Changes to a minibinder against a DMP19 domain protein

The target was a bacterial DNA mimic protein DMP19 C-terminal domain-containing protein.

Target sequence: MADGERPGKRYWSVVKPIWGAISICDGPDEFLQQFRLVPPATGHLFAAHWCQSEVRNGGLRQFFSNSTGVLAPEALVGFRAIGLAEWYDVLAEAMRFFGNPYPRNQSIRRRLLADYDRLQEKAEYPFSTLDDRFDAWLHSEPDRWERVADGFADGQQS

Starting binder sequence: RYRYRVFRVEGDTVTEIPDYPLPFYVDPDAPTELYENPDGTKYKLTVVKQPDGTVEVYLEELNPQ

Folding the sequences together gives this model.
Amino acid sequence: MADGERPGKRYWSVVKPIWGAISICDGPDEFLQQFRLVPPATGHLFAAHWCQSEVRNGGLRQFFSNSTGVLAPEALVGFRAIGLAEWYDVLAEAMRFFGNPYPRNQSIRRRLLADYDRLQEKAEYPFSTLDDRFDAWLHSEPDRWERVADGFADGQQS
Amino acid sequence: RYRYRVFRVEGDTVTEIPDYPLPFYVDPDAPTELYENPDGTKYKLTVVKQPDGTVEVYLEELNPQ
């Protein structure tokens, strides 16, 4: 029984070799230059992985507020490529909060969130319904993200 | 959803890492356990859930090289 049969291990094996080659902490230009050099399927998994990790921990707000938000457009494309229609819809809607074009600059995203907080004394957290939709999909089956990501990774072999 | 505060542990030194992007899900109720990043880096992870709902995560890198 191989380790690759545990949920998530197979997509990890695709992302692991390039994990250190793409920086999410050095600004949009560095990210885009590095991201464009990896195979498309690996890039899809890398971006989707980061987005789901951040959202599972601190919600969409954490994802957008952290440097990780630099890759929101790539996570959106990644969700579509992997076949995650519900997460695609959730992320696309959430990104509209930040306007068009989506600001890859972290300081701009943080400013927009801070302005919202200041102007909305009793306003609803802007992503609470979207976080709930994310969670509903995630928890509808055990290890759902891991199994879907593994299935996508498996389809890229050979 | 939780508010996370992340701290790096290096021997006797504990330093907060503000706004640390979490590369893996951290269960707020998890006991101390080992985690591994995609690049193979291993951590001793200690999780402390505070009364105000804040989750403190203490990361100690194993075998730093």
């Amino acid at each position: 029984m191989a380790d690759g049969e545990r949920p998530g291990k197979r997509y990890w094996s695709v992302v692991k070799p390039i994990w250190g080659a793409i920086s999410i902490c050095d600004g949009p230009d560095e990210f885009l230059q590095q991201f464009r050099l990896v195979p498309p399927a690996t890039g899809h998994l890398f971006a989707a992985h980061w987005c789901q990790s951040e959202v599972r921990n601190g919600g969409l707000r954490q994802f957008f507020s952290n440097s990780t938000g630099v890759l929101a457009p790539e996570a959106l494309v990644g969700f579509r490529a992997i076949g995650l229609a519900e997460w695609y819809d959730v992320l696309a809607e959430a990104m509209r909060f930040f306007g068009n074009p989506y600001p890859r600059n972290q300081s701009i995203r943080r400013r927009l969130l801070a302005d919202y907080d200041r102007l909305q004394e009793k306003a609803e957290y802007p992503f609470s319904t979207l976080d709930d939709r994310f969670d509903a999909w995630l928890h509808s089956e055990p290890d759902r993200w891991e199994r879907v990501a593994d299935g996508f990774a498996d389809g890229q072999q050979s | 959803r939780y508010r996370y505060r992340v701290f790096r542990v290096e021997g006797d030194t504990v330093t907060e890492i503000p706004d640390y992007p979490l590369p893996f899900y951290v269960d707020p109720d998890a006991p101390t356990e080992l985690y591994e990043n995609p690049d193979g880096t291993k951590y001793k992870l200690t999780v402390v859930k505070q009364p105000d709902g804040t989750v403190e995560v203490y990361l100690e890198e194993l075998n730093p090289q």

Every structure and binding outcome here came from computation rather than experiment.

1. Arginine in place of the binder's Asp39 was predicted to be neutral. The loop aspartate had only grazed the target's Trp19, and arginine found no lasting partner, suggesting that charge mattered little here. The starting design remained the incumbent.

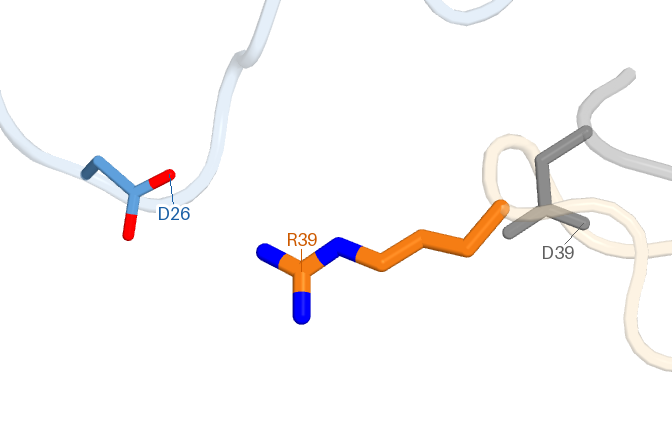
Arginine in place of Asp39 near the target's Asp26, with the old binder laid onto the new pose, the old side chain gray, the new one orange and target residues blue. Throughout, dashed lines are the polar contacts of just the one model drawn; the discussion ignores those that don't recur across predictions.

2. Lysine in place of Ala30, together with aspartate in place of Gly53, came out ahead in the prediction, and both were carried forward. Neither binder position, in a loop and the fifth strand respectively, made steady target contact before or after. Elsewhere, the binder's Phe24 gained packing against the target's Trp12 and His49, and its Pro23 gained a backbone hydrogen bond to Ser53, while its Leu22 lost one to Glu54. Any benefit was presumably indirect, and neither change could be credited alone.

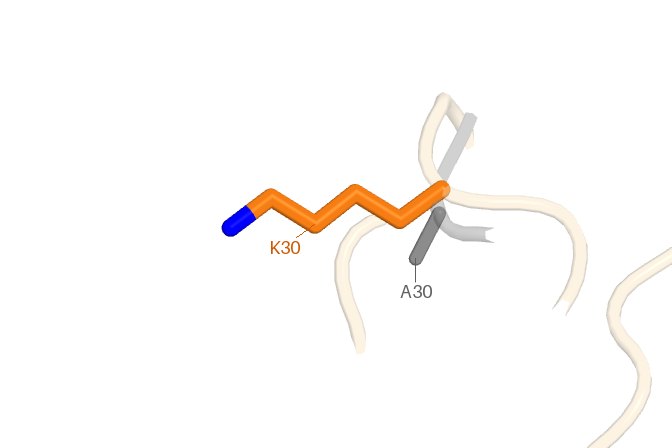
Lysine in place of Ala30, with no target residue near enough to draw.

3. Methionine in place of the binder's Leu22 was predicted to be tolerated, without displacing the incumbent. It kept leucine's packing on the target's Asn57 and backbone hydrogen bond to Ser53, and restored the bond to Glu54. A flexible hydrophobic side chain of similar size apparently fitted this loop position about equally well.

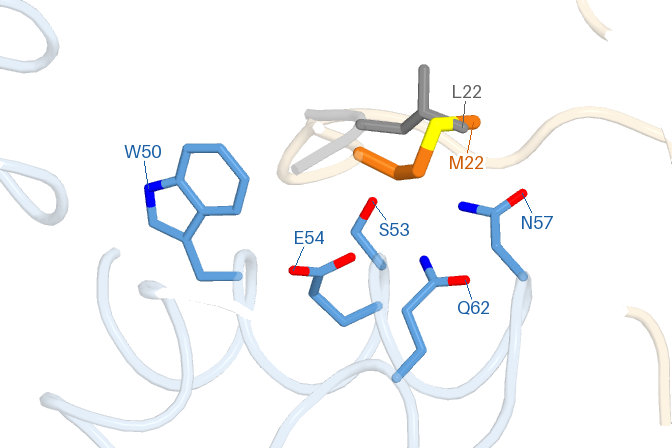
Methionine in place of Leu22, by the target's Trp50, Ser53, Glu54 and Asn57.

4. Leucine in place of Ile17 brought a large predicted gain and joined the incumbent. Neither side chain had a steady target contact, but the adjoining binder loop found new partners. Pro18 formed a backbone hydrogen bond to the target's Arg110, while the binder's Asp19 traded its salt bridge with Arg110 for packing on Asn66 and a hydrogen bond to the Ser67 backbone. Moving the side-chain branch away from the main chain may have let the loop settle differently.

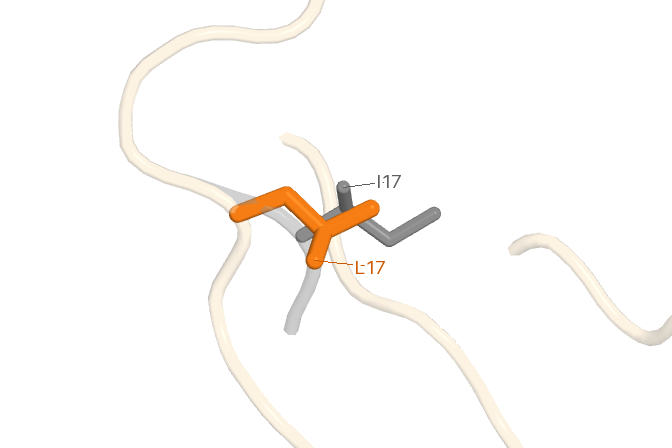
Leucine in place of Ile17, with no target residue within drawing range.

5. Serine in place of the binder's Val26 was predicted to impair binding severely, and valine stayed. The backbone hydrogen bond to the target's Asn57 survived, so local contacts did not explain the loss. Farther along the loop, the binder's Asp19 lost its packing on the target's Asn66 and Ser67 and paired with Arg110 again. Valine may have helped hold the loop's shape.

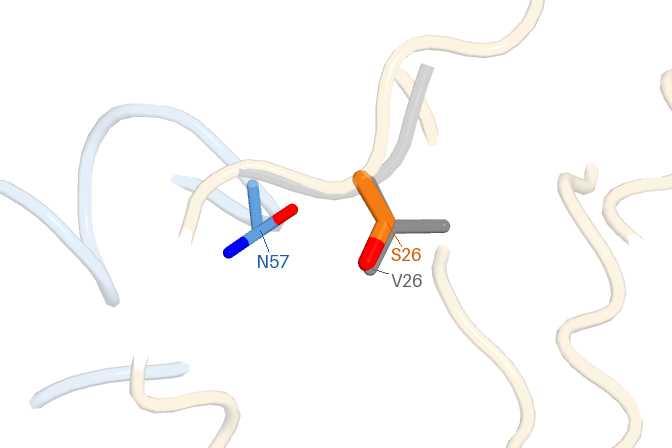
Serine in place of Val26, beside the target's Asn57.

6. Tryptophan in place of the binder's Phe24 was predicted to be beneficial and was retained. Like phenylalanine, it packed against the target's Trp12 and His49, with its backbone hydrogen-bonded to Ser53 and Asn57. As the partners were unchanged, the larger ring plausibly just covered this aromatic patch on the target's helices more fully.

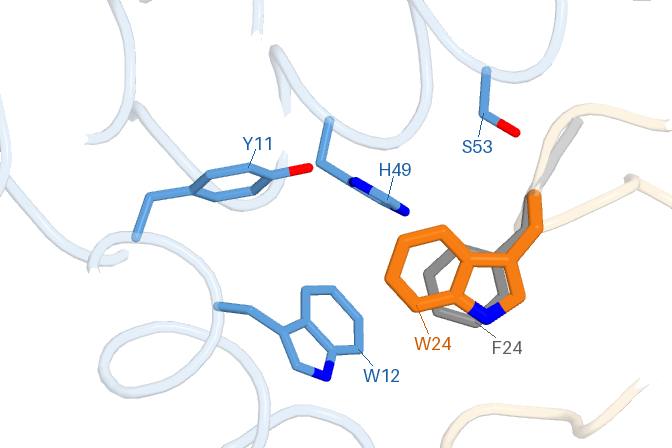
Tryptophan in place of Phe24, among the target's Tyr11, Trp12, His49 and Ser53.

7. Arginine in place of the binder's Asp19 fell far behind the incumbent in the prediction. Aspartate had packed on the target's Asn66 and Ser67 and hydrogen-bonded to Gln106 and the Ser67 backbone. Arginine gave these up and lay against the target's Arg110, which also lost its bond to the binder's Pro18. Repulsion between like charges probably compounded the loss of polar contacts.

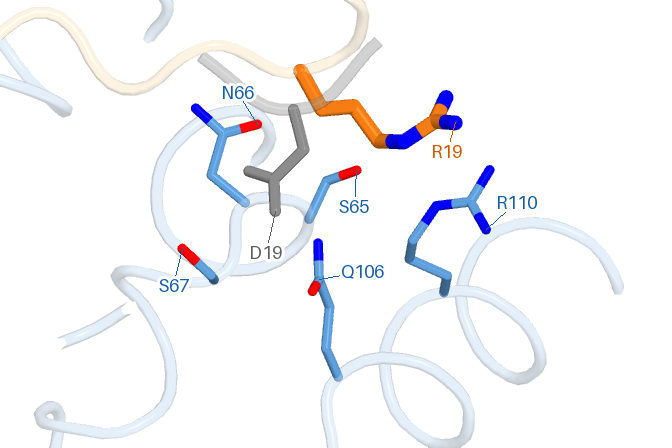
Arginine in place of Asp19, near the target's Asn66, Ser67, Gln106 and Arg110.

8. Tyrosine in place of the binder's Leu22 was predicted to be highly damaging and was dropped. In the incumbent, leucine packed on the target's Asn57 and made backbone hydrogen bonds to Ser53 and Glu54. The variant could not be docked reliably, so its contacts were unknown, though a rigid ring may have been too bulky where methionine had fitted.

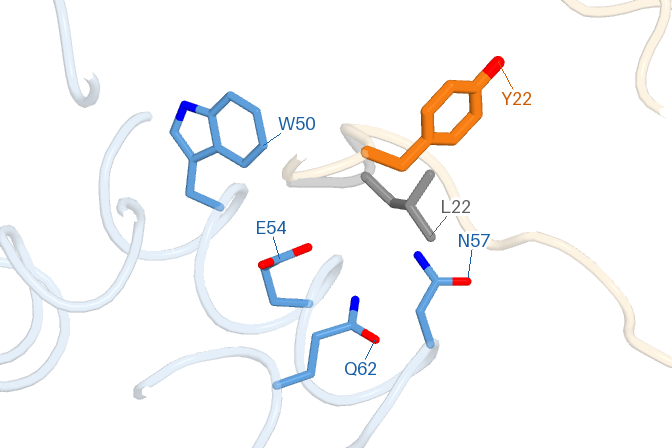
Tyrosine in place of Leu22, with the target's Trp50, Glu54, Asn57 and Gln62.

9. Phenylalanine in place of Leu22, with glycine in place of Tyr25, gave a large predicted loss, and neither was kept. The binder's placement was too uncertain to interpret. The pair put another ring at position 22 and removed the side chain that had rested on the target's Arg56 and Asn57; either could have been responsible.

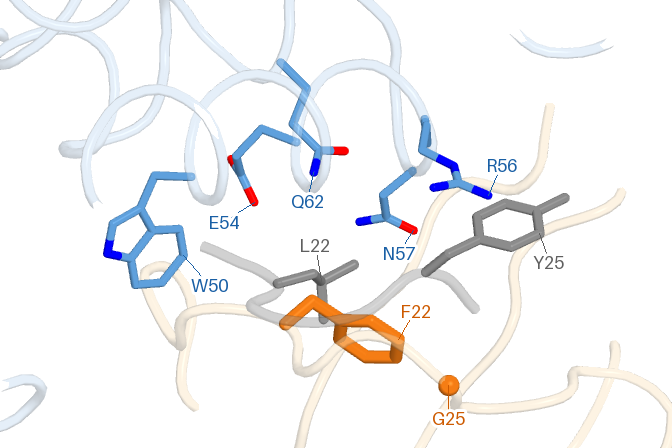
Phenylalanine in place of Leu22 and glycine in place of Tyr25, near the target's Trp50, Arg56 and Asn57.

10. Glutamate in place of Tyr4, on the binder's first strand, was predicted to be strongly deleterious, so tyrosine remained. The ring had packed on the target's Asn57 and Gly58. Glutamate still touched Asn57 and hydrogen-bonded to Gln62 but left Gly58, and the binder's Leu22 lost contact with Glu54 and Asn57. A new hydrogen bond seemed poor compensation for a flat ring lying over a glycine.

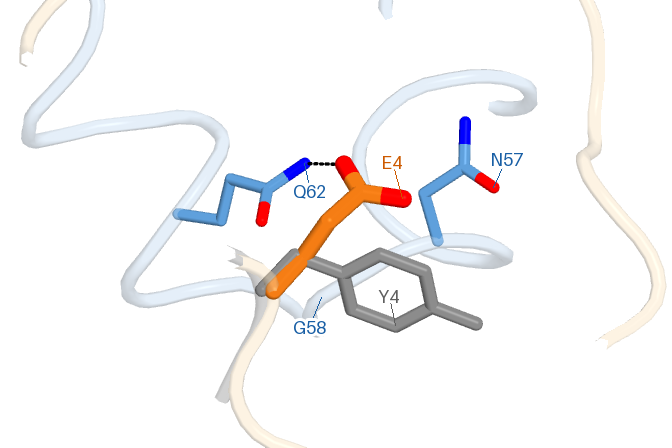
Glutamate in place of Tyr4, by the target's Asn57, Gly58 and Gln62.

11. With proline in place of Leu22 and phenylalanine in place of Pro23, the variant came out far behind in the prediction and was discarded. No dependable binding arrangement emerged. The binder's Pro23 had nestled against the target's Trp19 and Trp50, with backbone hydrogen bonds to His49 and Ser53. Shifting the proline could have distorted this stretch, and proline at 22 lacked an amide hydrogen to donate, but the effects were not separable.

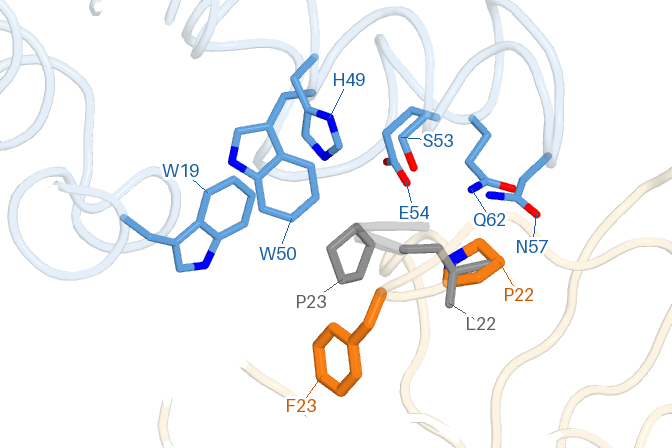
Proline in place of Leu22 and phenylalanine in place of Pro23, laid onto the earlier pose near the target's Trp19, His49, Trp50 and Ser53.

12. Asparagine in place of Tyr20 and glycine in place of Leu22 were together predicted to impair binding greatly, leaving the incumbent unchanged. The modelled position of the binder was again unreliable. Its Tyr20 had only brushed the target's Asn66, whereas glycine removed leucine's packing on Asn57 and probably loosened the loop. Neither change was tested alone.

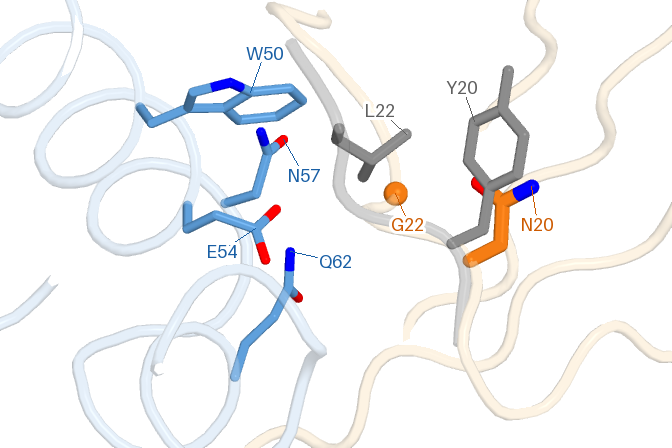
Asparagine in place of Tyr20 and glycine in place of Leu22, laid onto the earlier pose near the target's Trp50, Glu54 and Asn57.

13. For isoleucine in place of the binder's Leu22, the prediction was a large loss, and leucine stayed. Contacts with the target's Ser53, Glu54 and Asn57 all persisted, but the binder's Asp19 lost its packing on Asn66 and Ser67, and its Pro21 left Asn66. Isoleucine branches next to the backbone, unlike leucine or methionine, which may have nudged the loop out of position.

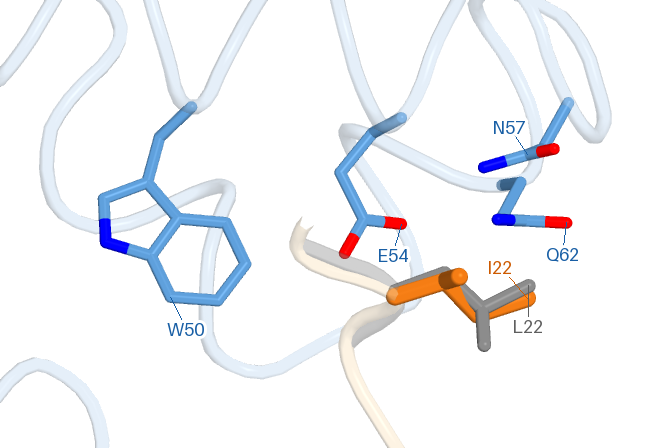
Isoleucine in place of Leu22, by the target's Trp50, Glu54, Asn57 and Gln62.

14. Arginine in place of Asp19, combined with leucine in place of Tyr20, was predicted to be very damaging and was not adopted. The binder had no trustworthy placement. Arginine alone had already fared badly, losing aspartate's contacts with the target's Asn66, Ser67 and Gln106, so little could be learned about leucine.

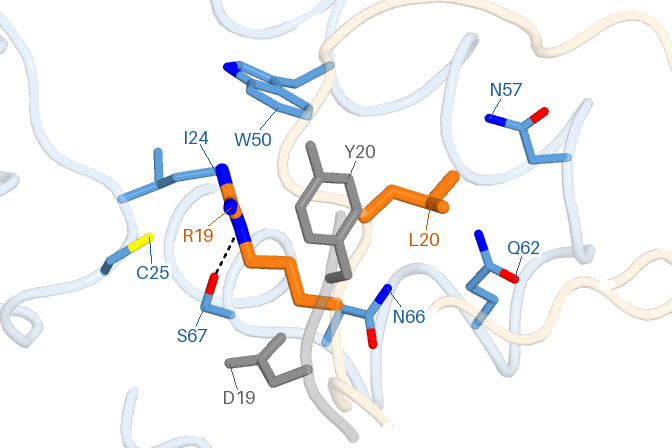
Arginine in place of Asp19 and leucine in place of Tyr20, near the target's Trp50, Asn66 and Ser67.

15. Proline in place of Tyr25, alongside phenylalanine in place of Pro38, finished well behind the incumbent in the prediction, by a large margin. Binder position 25 kept its packing on the target's Arg56 but lost Asn57. Phenylalanine kept Pro38's contacts with the target's Trp12 and Trp19 and added His49. Proline might have strained the loop, or phenylalanine crowded the binder's Trp24, which used the same patch.

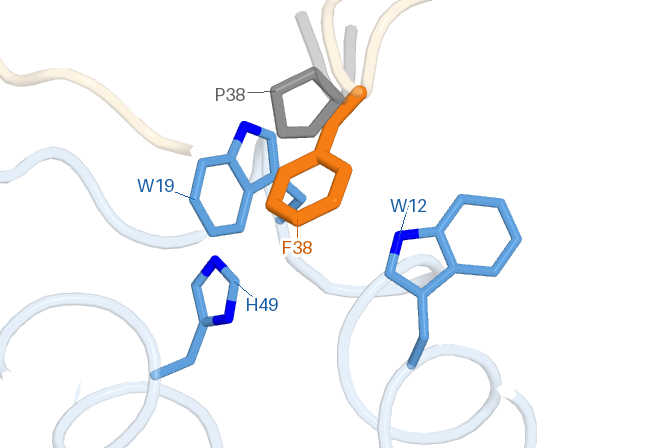
Phenylalanine in place of Pro38, against the target's Trp12, Trp19 and His49.

16. Alanine in place of the binder's Pro21 was predicted to be markedly deleterious and was set aside. Proline had packed on the target's Ile24, Trp50 and Asn66; alanine reached only Trp50. The binder's Asp19 also left Asn66 and Ser67 for Arg110. The proline ring likely both filled space and braced the loop.

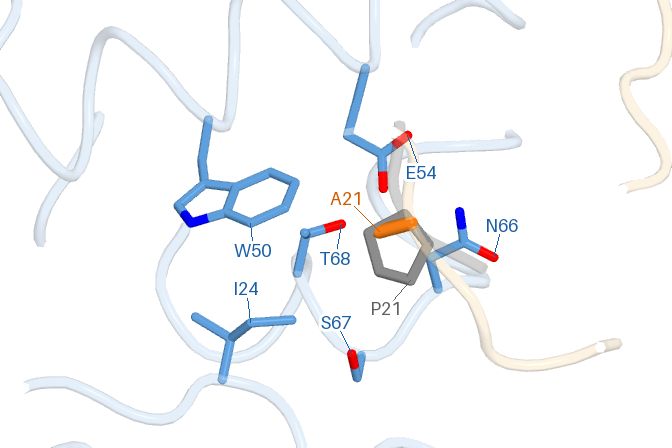
Alanine in place of Pro21, near the target's Ile24, Trp50 and Asn66.

17. Glutamate in place of the binder's Pro38 was predicted to impair binding, so proline was kept. Proline had packed on the target's Trp12 and Trp19. Glutamate touched Trp12 and Lys16 and hydrogen-bonded to Trp12, but lost Trp19. The tryptophan pair seemed better suited to a compact nonpolar ring than to a charge.

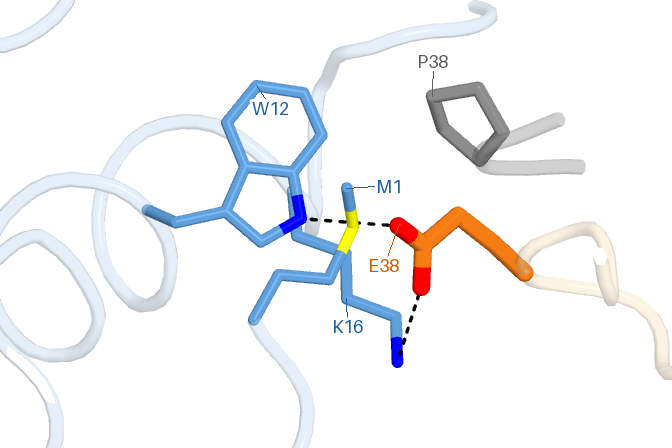
Glutamate in place of Pro38 near the target's Trp12 and Lys16, with the old binder laid onto the new pose.

18. Asparagine in place of both Arg1 and Tyr2 produced a large predicted loss and was not carried forward. The binder's Arg1 had formed salt bridges with the target's Asp131 and Asp135, hydrogen-bonded to the Val55 and Asp131 backbones, and packed on Gly58 and Gly59. Asparagine managed only a hydrogen bond to Asp131 and packing on Tyr125. Position 2 skimmed the target's Asn57 and Gly58 either way, so losing the positive charge was the likelier cause, though it was not isolated.

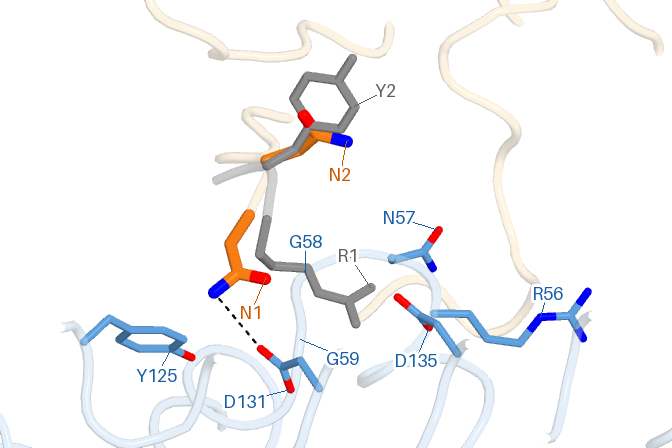
Asparagine in place of Arg1 and Tyr2, near the target's Gly58, Tyr125, Asp131 and Asp135.

The best design was variant 6, with Leu17, Trp24, Lys30 and Asp53. It came out far ahead of the start in the prediction, with a confidently modelled interface.

Final binder sequence: RYRYRVFRVEGDTVTELPDYPLPWYVDPDKPTELYENPDGTKYKLTVVKQPDDTVEVYLEELNPQ

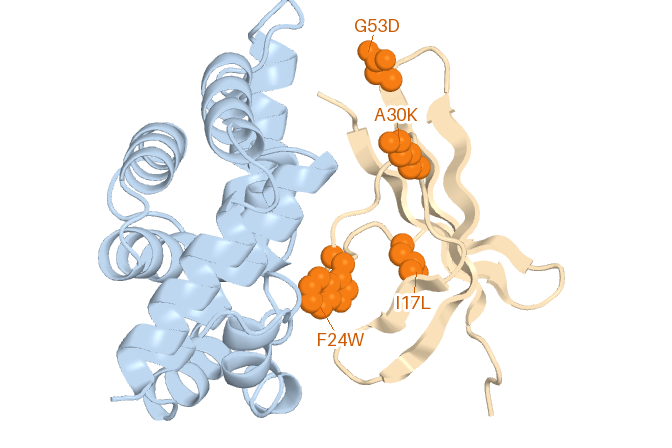
The final complex, with the target pale blue, the binder pale orange and side chains that differ from the start as orange spheres.

The predictions favored a binder whose loop from Pro18 to Val26 lay along the target, making backbone hydrogen bonds to His49, Ser53, Glu54, Asn57 and Arg110. Within that loop they favored aspartate at 19 for the target's Asn66, Ser67 and Gln106, prolines at 21 and 23 against its Trp50, leucine or methionine at 22, tryptophan at 24 for its Trp12 and His49, tyrosine at 25 and valine at 26. Outside it, the best design offered Arg1 to the target's Asp131 and Asp135, Tyr4 to its Asn57 and Gly58, and Pro38 to its Trp12 and Trp19. Leucine at binder position 17 was preferred despite having no steady target contact.

The predictions disfavored arginine at binder position 19, isoleucine or aromatic rings at 22, alanine at 21, serine at 26 and glutamate at 4 or 38. Several weaker predicted variants restored the salt bridge between the binder's Asp19 and the target's Arg110, so keeping the loop seated on the target's Asn66 and Ser67 appeared to matter more than that charge pair.